# Reworking a Nanobody Against a DUF1878 Domain-Containing Protein

The target is a DUF1878 domain-containing protein from Bacilli.

Target sequence: MLRLKSEELITLLYHLSIMRKPFKKGIKKKHSKAEVKDFVATYQSILDKLEEVDQEAELHEINLENDEIELLRSFLPWYIGELEAEINEEQQQGLDILKTINHMLLIPA

Starting design, a nanobody numbered sequentially along the chain: EVQLVESGGGLVQAGESLRLSCAASGSRGIIRSIGWYRQPPGKQREGVAAIIYSIKKEYAESVKGRFAISKANAKNTVYLQMNSLRPEDTAVYYCKVEQKHGDYWGQGTQVTVSS

Backbone model:
């Protein structure tokens, strides 16, 4: 169970949304066609769950499957590293939020 | 069901400023983007400015540095500050909300810039 404040949810949703195509392109280089299909479906399921919330709620409980958690555990450290290599100050606020979410995912239930 | 009400249009002279407002109500889902489009006389509707996932502001090249979009979350209202207006900015300006399952448009507000 991932518990996100509205700002955390929107930040995660934004970054996953803009990285959907780059993610698919990146995994095609390292994985079979069948594996790519599964990763893309897992990625899309995360997006759908994040978008199905009531925006008026202040706290959102997101029930992620194990493969969705593992995808995020692999994606977020890499993506955080990519953002840290850029000098865009606008991304620094979202960067701290992504680090917080990444930490939540490392803590065992 | 999202409802959008625009206001703030009018007749001004070149070089003057206007501030458009768009009050959004009835939204329950995540707003992917909210912003402004315009339709100049005899031309197709074109994007002007938008806020993407409440995070990123985007502008048409023709308005960068002159227009500013902002959002007052407490009132669920989006503003377009239009400075240094030119006759070619003359158009009906529309507020638009994009969500996963559909887009919503306001009725539009006329902006006329005379030389």
């Amino acid at each position: 169970m991932l518990r996100l404040k509205s700002e955390e949810l929107i930040t995660l949703l934004y970054h996953l949304s803009i990285m959907r195509k780059p993610f698919k392109k990146g995994i095609k280089k390292k994985h079979s066609k069948a594996e790519v299909k599964d990763f893309v479906a897992t990625y899309q399921s995360i997006l759908d769950k994040l978008e199905e919330v009531d925006q008026e709620a202040e706290l959102h409980e997101i029930n992620l499957e194990n493969d969705e958690i593992e995808l995020l555990r692999s994606f977020l450290p890499w993506y955080i590293g990519e953002l840290e290599a850029e000098i865009n100050e606008e991304q620094q606020q979202g960067l701290d939020i992504l680090k917080t979410i990444n930490h939540m995912l490392l803590i065992p239930a | 069901e999202v409802q959008l009400v625009e206001s703030g249009g009018g007749l001004v002279q070149a070089g003057e400023s206007l501030r458009l407002s768009c009050a959004a109500s009835g939204s329950r889902g995540i707003i992917r983007s909210i912003g402004w489009y315009r339709q100049p006389p005899g031309k197709q509707r074109e994007g002007v400015a938008a806020i993407i996932y409440s995070i990123k502001k985007e502008y048409a090249e023709s308005v960068k540095g002159r227009f500013a979009i902002s959002k007052a979350n407490a009132k669920n209202t989006v503003y377009l500050q239009m400075n240094s207006l030119r006759p070619e900015d003359t158009a009906v300006y529309y507020c638009k909300v994009e969500q996963k399952h559909g887009d919503y448009w306001g009725q539009g507000t006329q902006v006329t810039v005379s030389s």

Every structure and every effect on binding described here is a structure-prediction model's estimate, presumably a reasonable one, and nothing was measured in a laboratory.

## Step 1: I30Q

The binder bearing I30Q was predicted to underperform the working design, here the starting design, by a wide margin. Position 30 is in CDR1, where the binder's Ile30 nestled against the target's Ile10, Leu13, Glu51 and Val53. Gln30 kept only Leu13 and Glu51, adding a backbone-to-backbone hydrogen bond with Glu51. Nearby, the binder's Arg28 lost its salt bridge with target Asp54 and its backbone bond with Gln55, while Tyr53 gained a hydrogen bond to Glu51. A likely reason is that a polar side chain suits this greasy patch poorly. The substitution was dropped.

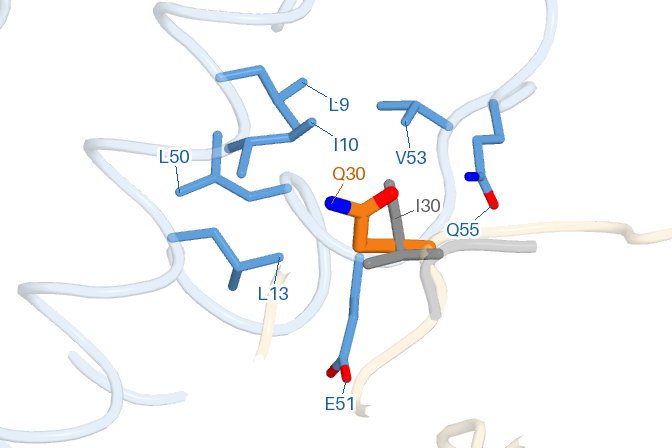
Close-up of I30Q, with the old side chain in gray, the new one in orange and target residues, including Ile10, Leu13, Glu51 and Val53, in blue. The close-ups each come from a single predicted structure, whose polar contacts are dashed; the description keeps to bonds found in a majority of the models.

## Step 2: S27A

In silico, S27A should not noticeably alter affinity for the target. The binder's Ser27, also in CDR1, only grazed the target's Gln55 and Glu56, and Ala27 touched nothing consistently. The binder's Arg28 also lost its salt bridge with target Asp54, yet the prediction hardly moved. With so little contact at stake, the small change from serine to alanine probably mattered little. The working design stayed as it was.

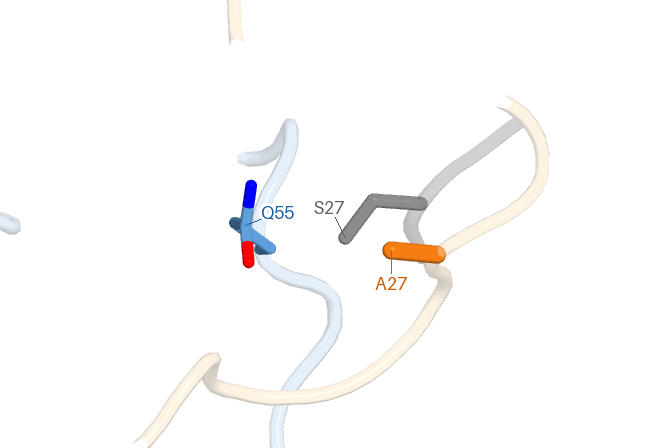
Close-up of S27A, with the target's Gln55 drawn.

## Step 3: I30L

The interaction made by the I30L variant was predicted to lose strength against the working design. Leu30 still sat against the target's Ile10 and Leu13, but the contacts that Ile30 had made with Glu51 and Val53 were gone. Leucine is as greasy as isoleucine and has the same number of atoms, but it branches at a different point, so shape is the probable culprit. Ile30 was kept.

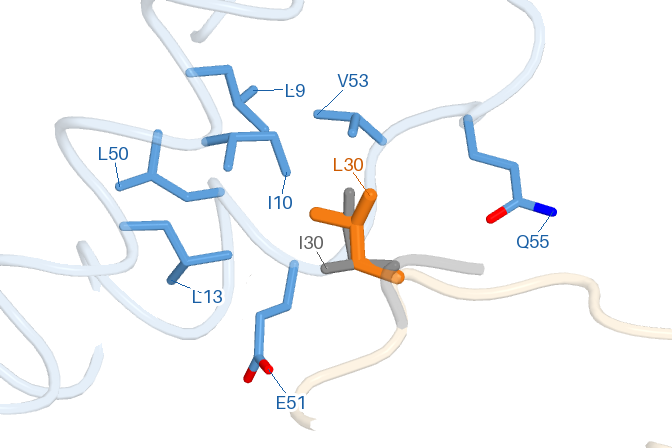
Close-up of I30L, with target residues including Ile10, Leu13, Glu51 and Val53.

## Step 4: I34M

The I34M variant of this binder was predicted to bind the target less tightly than the working design. Position 34 lies at the end of CDR1 and touched the target neither as isoleucine nor as methionine. The one recorded loss was the salt bridge between the binder's Arg28 and target Asp54. S27A lost that same bridge without a clear penalty, so the contacts do not fully explain this result. The substitution was not carried forward.

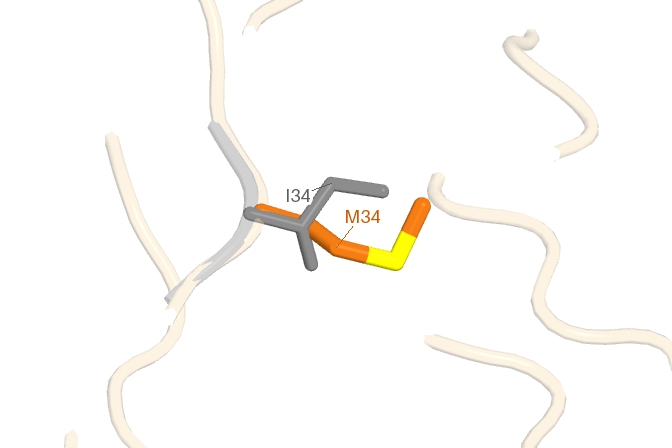
Close-up of I34M, where no target residue is near enough to be drawn.

## Step 5: I52L

With the working design as the baseline, I52L was predicted to raise affinity for the target. Ile52, in CDR2, had only brushed the target's Tyr14, and Leu52 made no lasting contact of its own. The change appeared next door, where the binder's Tyr53 now also rested on target Ile10, in addition to Leu13, Tyr14 and Ser17. The benefit may therefore be indirect, with position 52 helping to settle its neighbor. I52L was carried forward into a new working design.

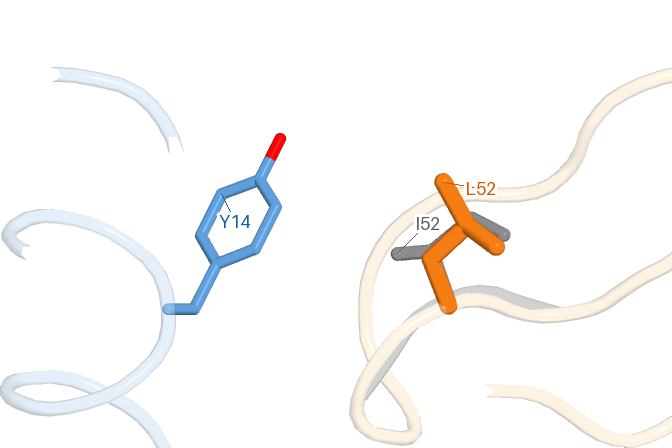
Close-up of I52L, with the target's Tyr14 drawn.

## Step 6: S27R/I30Y/Y53L

After S27R/I30Y/Y53L, the binder was predicted to bind much more loosely. In the working design, Ser27 skimmed target Gln55, Ile30 filled its greasy patch, and Tyr53 covered Ile10, Leu13, Tyr14 and Ser17 while hydrogen bonding to Ser17. With all three replaced, the model could not settle on a reliable placement, so there are no new contacts to compare. Bulk at position 30 and the lost tyrosine hydroxyl at 53 are both plausible causes, but this step cannot separate them. The trio was set aside.

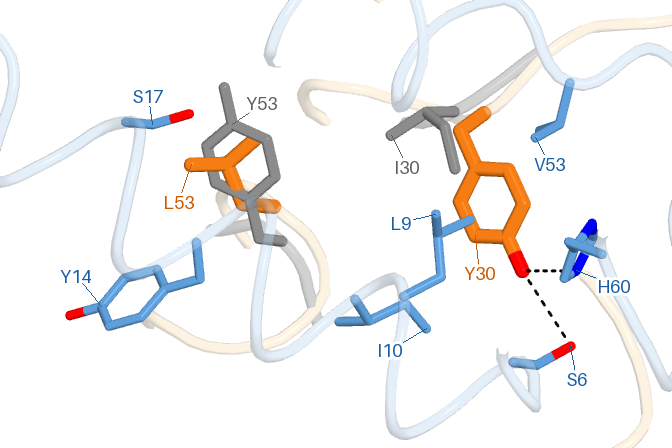
Close-up of I30Y and Y53L from this triple substitution, with target residues including Ile10, Tyr14, Ser17 and Val53.

## Step 7: R28G/R32S/K100R

The binder bearing R28G/R32S/K100R was predicted to fall far short of the working design. All three positions had carried a positive charge facing an acidic stretch of the target: Arg28 bridged Asp54, Arg32 bridged Glu51, and Lys100, in CDR3, bridged Asp48 while lying against Glu51. The new complex had no trustworthy pose. Removing two positive charges from beside acidic residues probably hurt, though K100R, which preserves charge, came along with them and its share is unknown. The working design was unchanged.

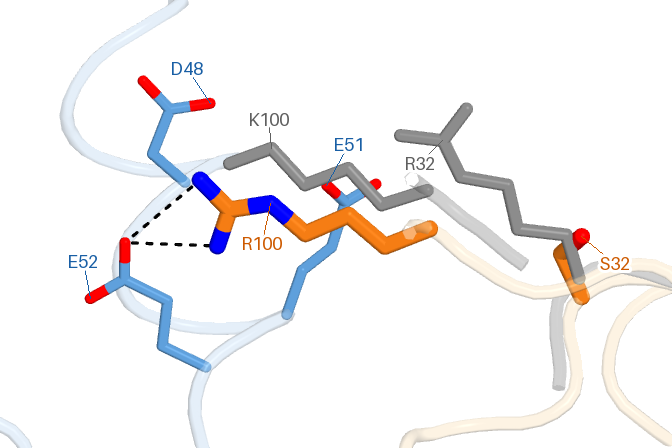
Close-up of R32S and K100R from this triple substitution, with the target's Asp48, Glu51 and Glu52.

## Step 8: S27K/I55A/K100D

In silico, S27K/I55A/K100D should lower affinity for the target substantially. Ser27 had little contact to lose. Ile55, in CDR2, sat against the target's Ile10 and Tyr14, and Lys100 held its salt bridge with Asp48. The model again gave no dependable placement. An aspartate at 100 would put a negative charge where the target is already negative, and an alanine at 55 would offer less greasy surface, but the step does not show which mattered more. None of the three was kept.

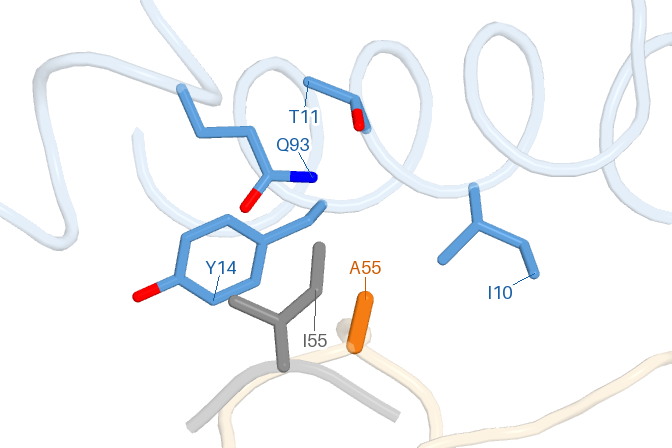
Close-up of I55A from this triple substitution, with the target's Ile10, Thr11, Tyr14 and Gln93.

## Step 9: I55K

The interaction made by the I55K variant was predicted to lose a great deal of strength against the working design. This time position 55 changed alone. Ile55 had been lying against target Ile10 and Tyr14, and with lysine there the model found no pose it could trust. The natural inference is that a charged side chain is a poor replacement for a greasy one beside these two residues. Ile55 stayed.

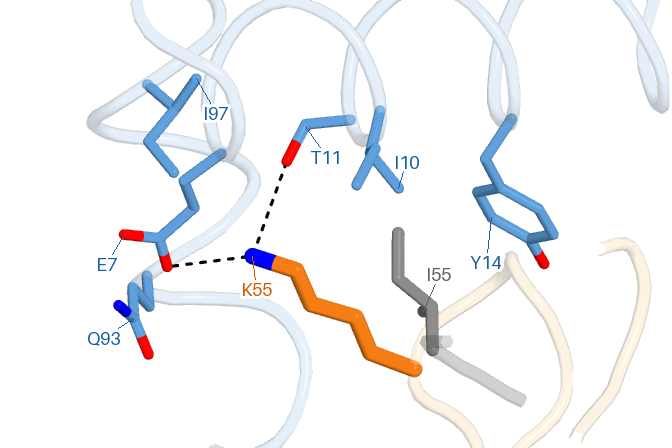
Close-up of I55K, with target residues including Ile10, Tyr14 and Gln93.

## Step 10: K100N

The K100N variant of this binder was predicted to bind the target far less tightly than the working design. Here the pose survived, which makes the comparison clearer. Asn100 still leaned on target Glu51, but the salt bridge that Lys100 had made with Asp48 was gone. Asparagine is polar but uncharged, so the missing positive charge is the likeliest reason for the drop. Lys100 was retained.

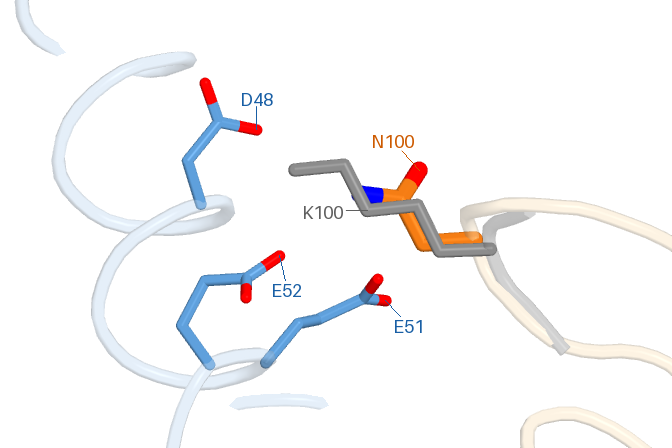
Close-up of K100N, with the target's Asp48, Glu51 and Glu52.

## Step 11: S54G

With the working design as the baseline, S54G was predicted to raise affinity for the target. Position 54 is in CDR2, between the two contact residues Tyr53 and Ile55, yet neither Ser54 nor Gly54 held any lasting contact with the target. No other contact was recorded as changing, so the contacts leave the gain unexplained. S54G joined I52L in the working design.

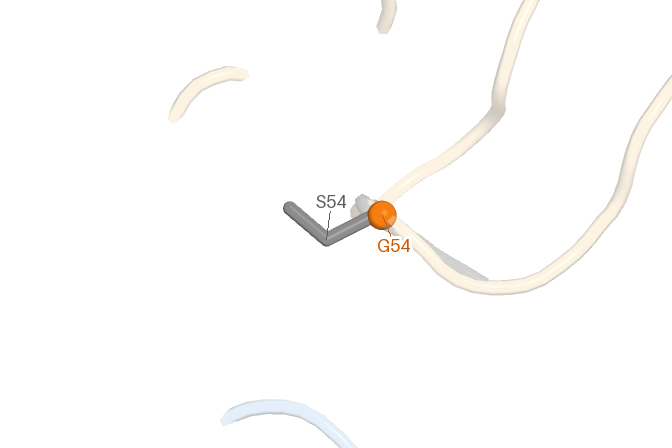
Close-up of S54G, where no target residue is near enough to be drawn.

## Step 12: I30M

After I30M, the binder was predicted to bind much more loosely. Met30 kept hold of the target's Ile10, Leu13 and Glu51 but lost Val53. The binder's Arg28 lost more: its contact and salt bridge with Asp54, and its backbone bond with Gln55. Methionine is greasy, but it is longer and more flexible than isoleucine, which may make it a worse fit here. The working design kept Ile30.

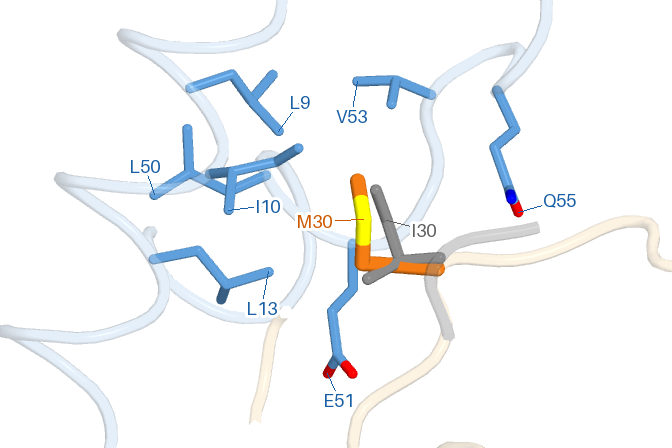
Close-up of I30M, with target residues including Ile10, Leu13, Glu51 and Val53.

## Step 13: G29R/I34M/H101Y

The binder bearing G29R/I34M/H101Y was predicted to outperform the working design. In CDR1, the backbone of residue 29 hydrogen bonded to target Gln55 both before and after the change. Met34 remained out of reach of the target, as Ile34 had been. In CDR3, His101 had no contact of note, while Tyr101 lightly met target Glu52. That is a small visible change, and the gain cannot be assigned to any one member of the trio. I34M had looked unfavorable alone in an earlier background, but all three substitutions were carried forward together.

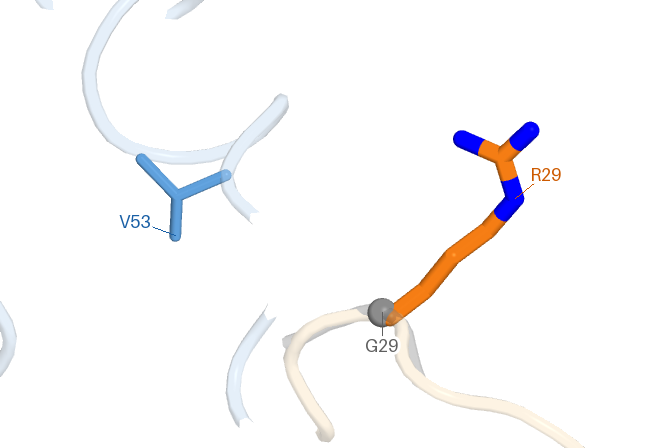
Close-up of G29R from this triple substitution, with the target's Val53.

## Step 14: R29S

In silico, R29S should leave affinity for the target about where it was. The new Arg29 met the target through its backbone, which hydrogen bonded to Gln55, and Ser29 kept that bond. Since a backbone contact does not depend directly on the side chain, the flat result makes sense. It also suggests that the arginine side chain contributes little in this background. The working design kept Arg29.

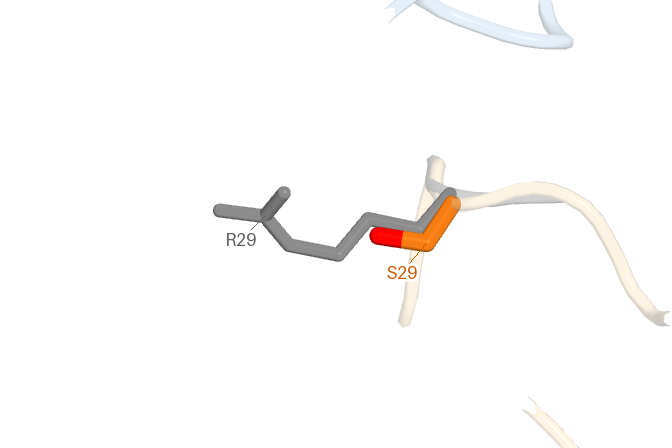
Close-up of R29S, where no target residue is near enough to be drawn.

## Step 15: S27G/R29W/I30M

The interaction made by the S27G/R29W/I30M variant was predicted to lose much of its strength against the working design. It did not lack contacts: Trp29 lay across target Glu51 and Glu52, and Met30 reached Leu9, Ile10, Leu13, Glu51 and Val53. Gly27 merely skimmed the nearby loop. However, the binder's Arg28 gave up its salt bridge with Asp54 and exchanged its backbone bond with Gln55 for one with Val53. That rearrangement may have outweighed the added contact, though the three effects cannot be separated. The trio was rejected.

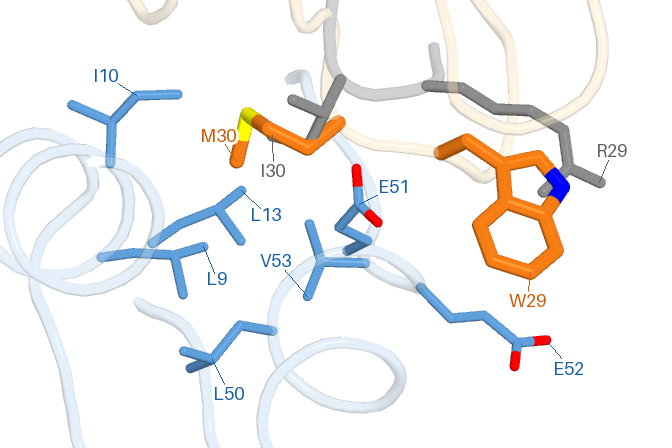
Close-up of R29W and I30M from this triple substitution, with target residues including Ile10, Glu51, Glu52 and Val53.

## Step 16: Y53L

The Y53L variant of this binder was predicted to bind the target less tightly than the working design. Leu53 still covered the target's Ile10, Leu13 and Tyr14, but lost Ser17 and the hydrogen bond to it. The binder's Ile30 also lost its hold on Ile10 and Leu13. Leucine supplies grease but has neither an aromatic ring nor a hydroxyl, which probably accounts for part of the loss. Tyr53 was kept.

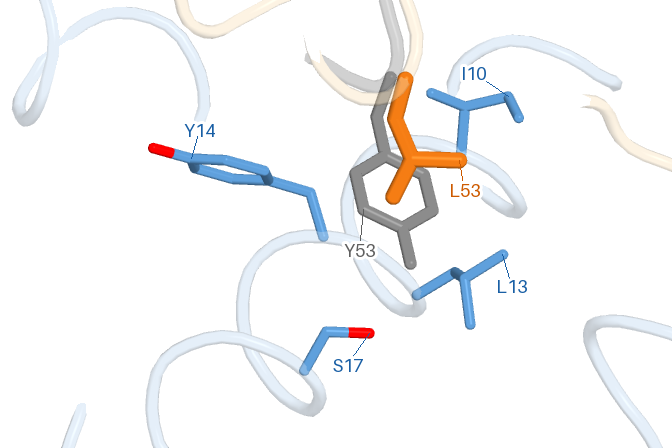
Close-up of Y53L, with the target's Ile10, Leu13, Tyr14 and Ser17.

## Step 17: R28L

With the working design as the baseline, R28L was predicted to lower affinity for the target. By now Arg28 formed salt bridges with both Asp54 and Glu56, alongside its backbone bond with Gln55. Leu28 only grazed Gln55, and the neighboring backbone bond from Arg29 disappeared too. The binder's framework residue Asn76 gained a hydrogen bond to Gln55, evidently not enough to compensate. Uncharged leucine cannot replace arginine's attraction to two acids. Arg28 remained.

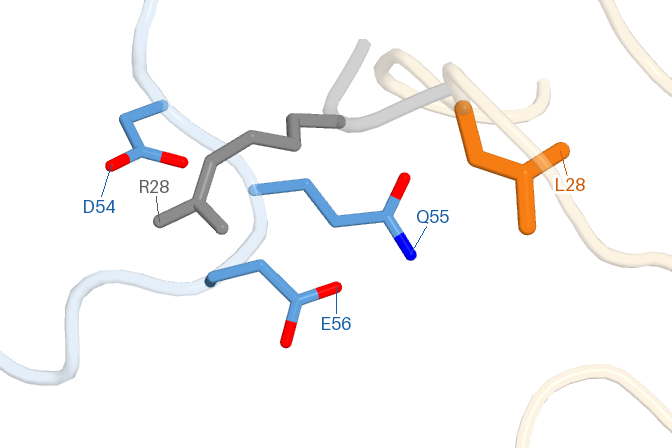
Close-up of R28L, with the target's Asp54, Gln55 and Glu56.

## Step 18: S27H/R28K/I30N

After S27H/R28K/I30N, the binder was predicted to bind far more loosely. The model had no reliable pose to offer, so the fate of Arg28's salt bridges and Ile30's greasy contacts cannot be traced. Asn30 places a polar side chain where Gln30 had already done badly, which makes it a reasonable suspect. Lys28 keeps the positive charge, and its effect, like that of His27, remains unresolved. The working design did not change.

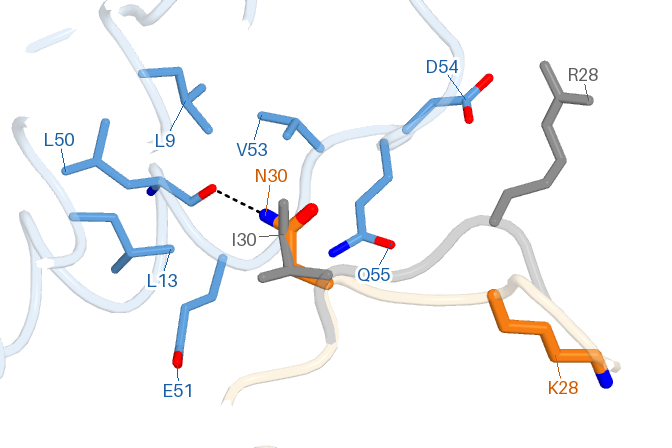
Close-up of R28K and I30N from this triple substitution, with target residues including Leu13, Glu51, Val53, Asp54 and Gln55.

## Step 19: Y53A

The binder bearing Y53A was predicted to underperform the working design by a large margin. Tyr53 had covered target Ile10, Leu13, Tyr14 and Ser17 and hydrogen bonded to Ser17. Alanine removes almost all of that side chain, and the model could no longer place the binder with confidence. The drop was larger than for Y53L, which fits the idea that bulk matters here as well as the hydroxyl. Tyr53 stayed.

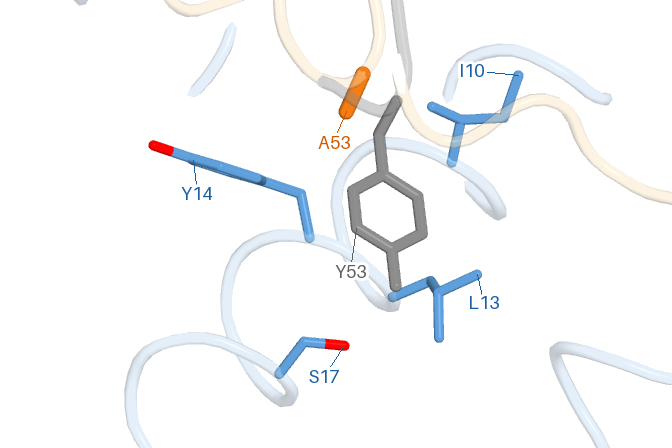
Close-up of Y53A, with the target's Ile10, Leu13, Tyr14 and Ser17.

## The best design

The best design overall was the working design set at step 13, which carries G29R/I34M/I52L/S54G/H101Y relative to the start. It is predicted to bind far better than the starting design, and its modelled interface is confident.

Final design: EVQLVESGGGLVQAGESLRLSCAASGSRRIIRSMGWYRQPPGKQREGVAAILYGIKKEYAESVKGRFAISKANAKNTVYLQMNSLRPEDTAVYYCKVEQKYGDYWGQGTQVTVSS

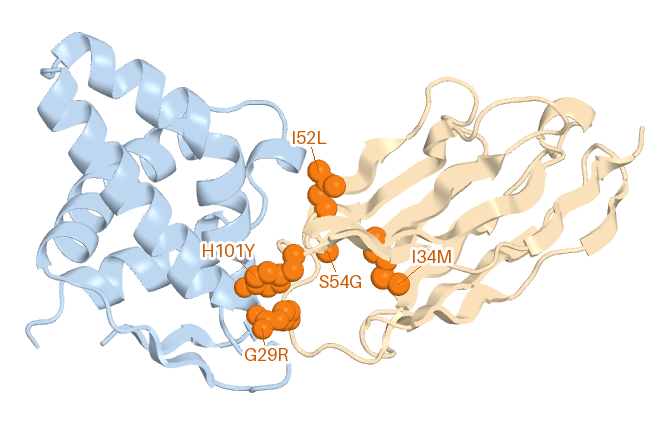
The whole final complex, with the target in pale blue, the binder in pale orange and the side chains that differ from the start as orange spheres.

## What this target wants from a binder

The predictions favor a binder that joins a greasy center to a positively charged rim. At the center, position 30 favors isoleucine: leucine was predicted to be worse, and glutamine and methionine much worse. Tyrosine and asparagine appeared only in failed combinations, so their own effects are uncertain. Position 53 favors tyrosine, which offers both broad contact and a hydrogen bond to target Ser17. Leucine was a partial substitute and alanine a poor one. Position 55 favors a greasy side chain against target Ile10 and Tyr14. Lysine there was predicted to be very damaging, while alanine was tested only in company.

Around that center, the target's acids call for positive charge. Lys100 faces Asp48 and Glu51, and losing its charge alone was costly. Arg28 faces Asp54 and Glu56, and leucine was a poor replacement, although the Asp54 bridge by itself was not always decisive. Arg32 pairs with Glu51, but it was changed only alongside others, so its importance is inferred.

Some helpful positions barely touch the target. I52L and S54G were each predicted to help, and G29R/I34M/H101Y helped as a group, with the arginine side chain at 29 apparently dispensable. The predictions therefore favor preserving Ile30, Tyr53, Ile55, Arg28 and Lys100, avoiding polar groups in the greasy center and negative charge beside the acids, and looking for further gains at the residues around them.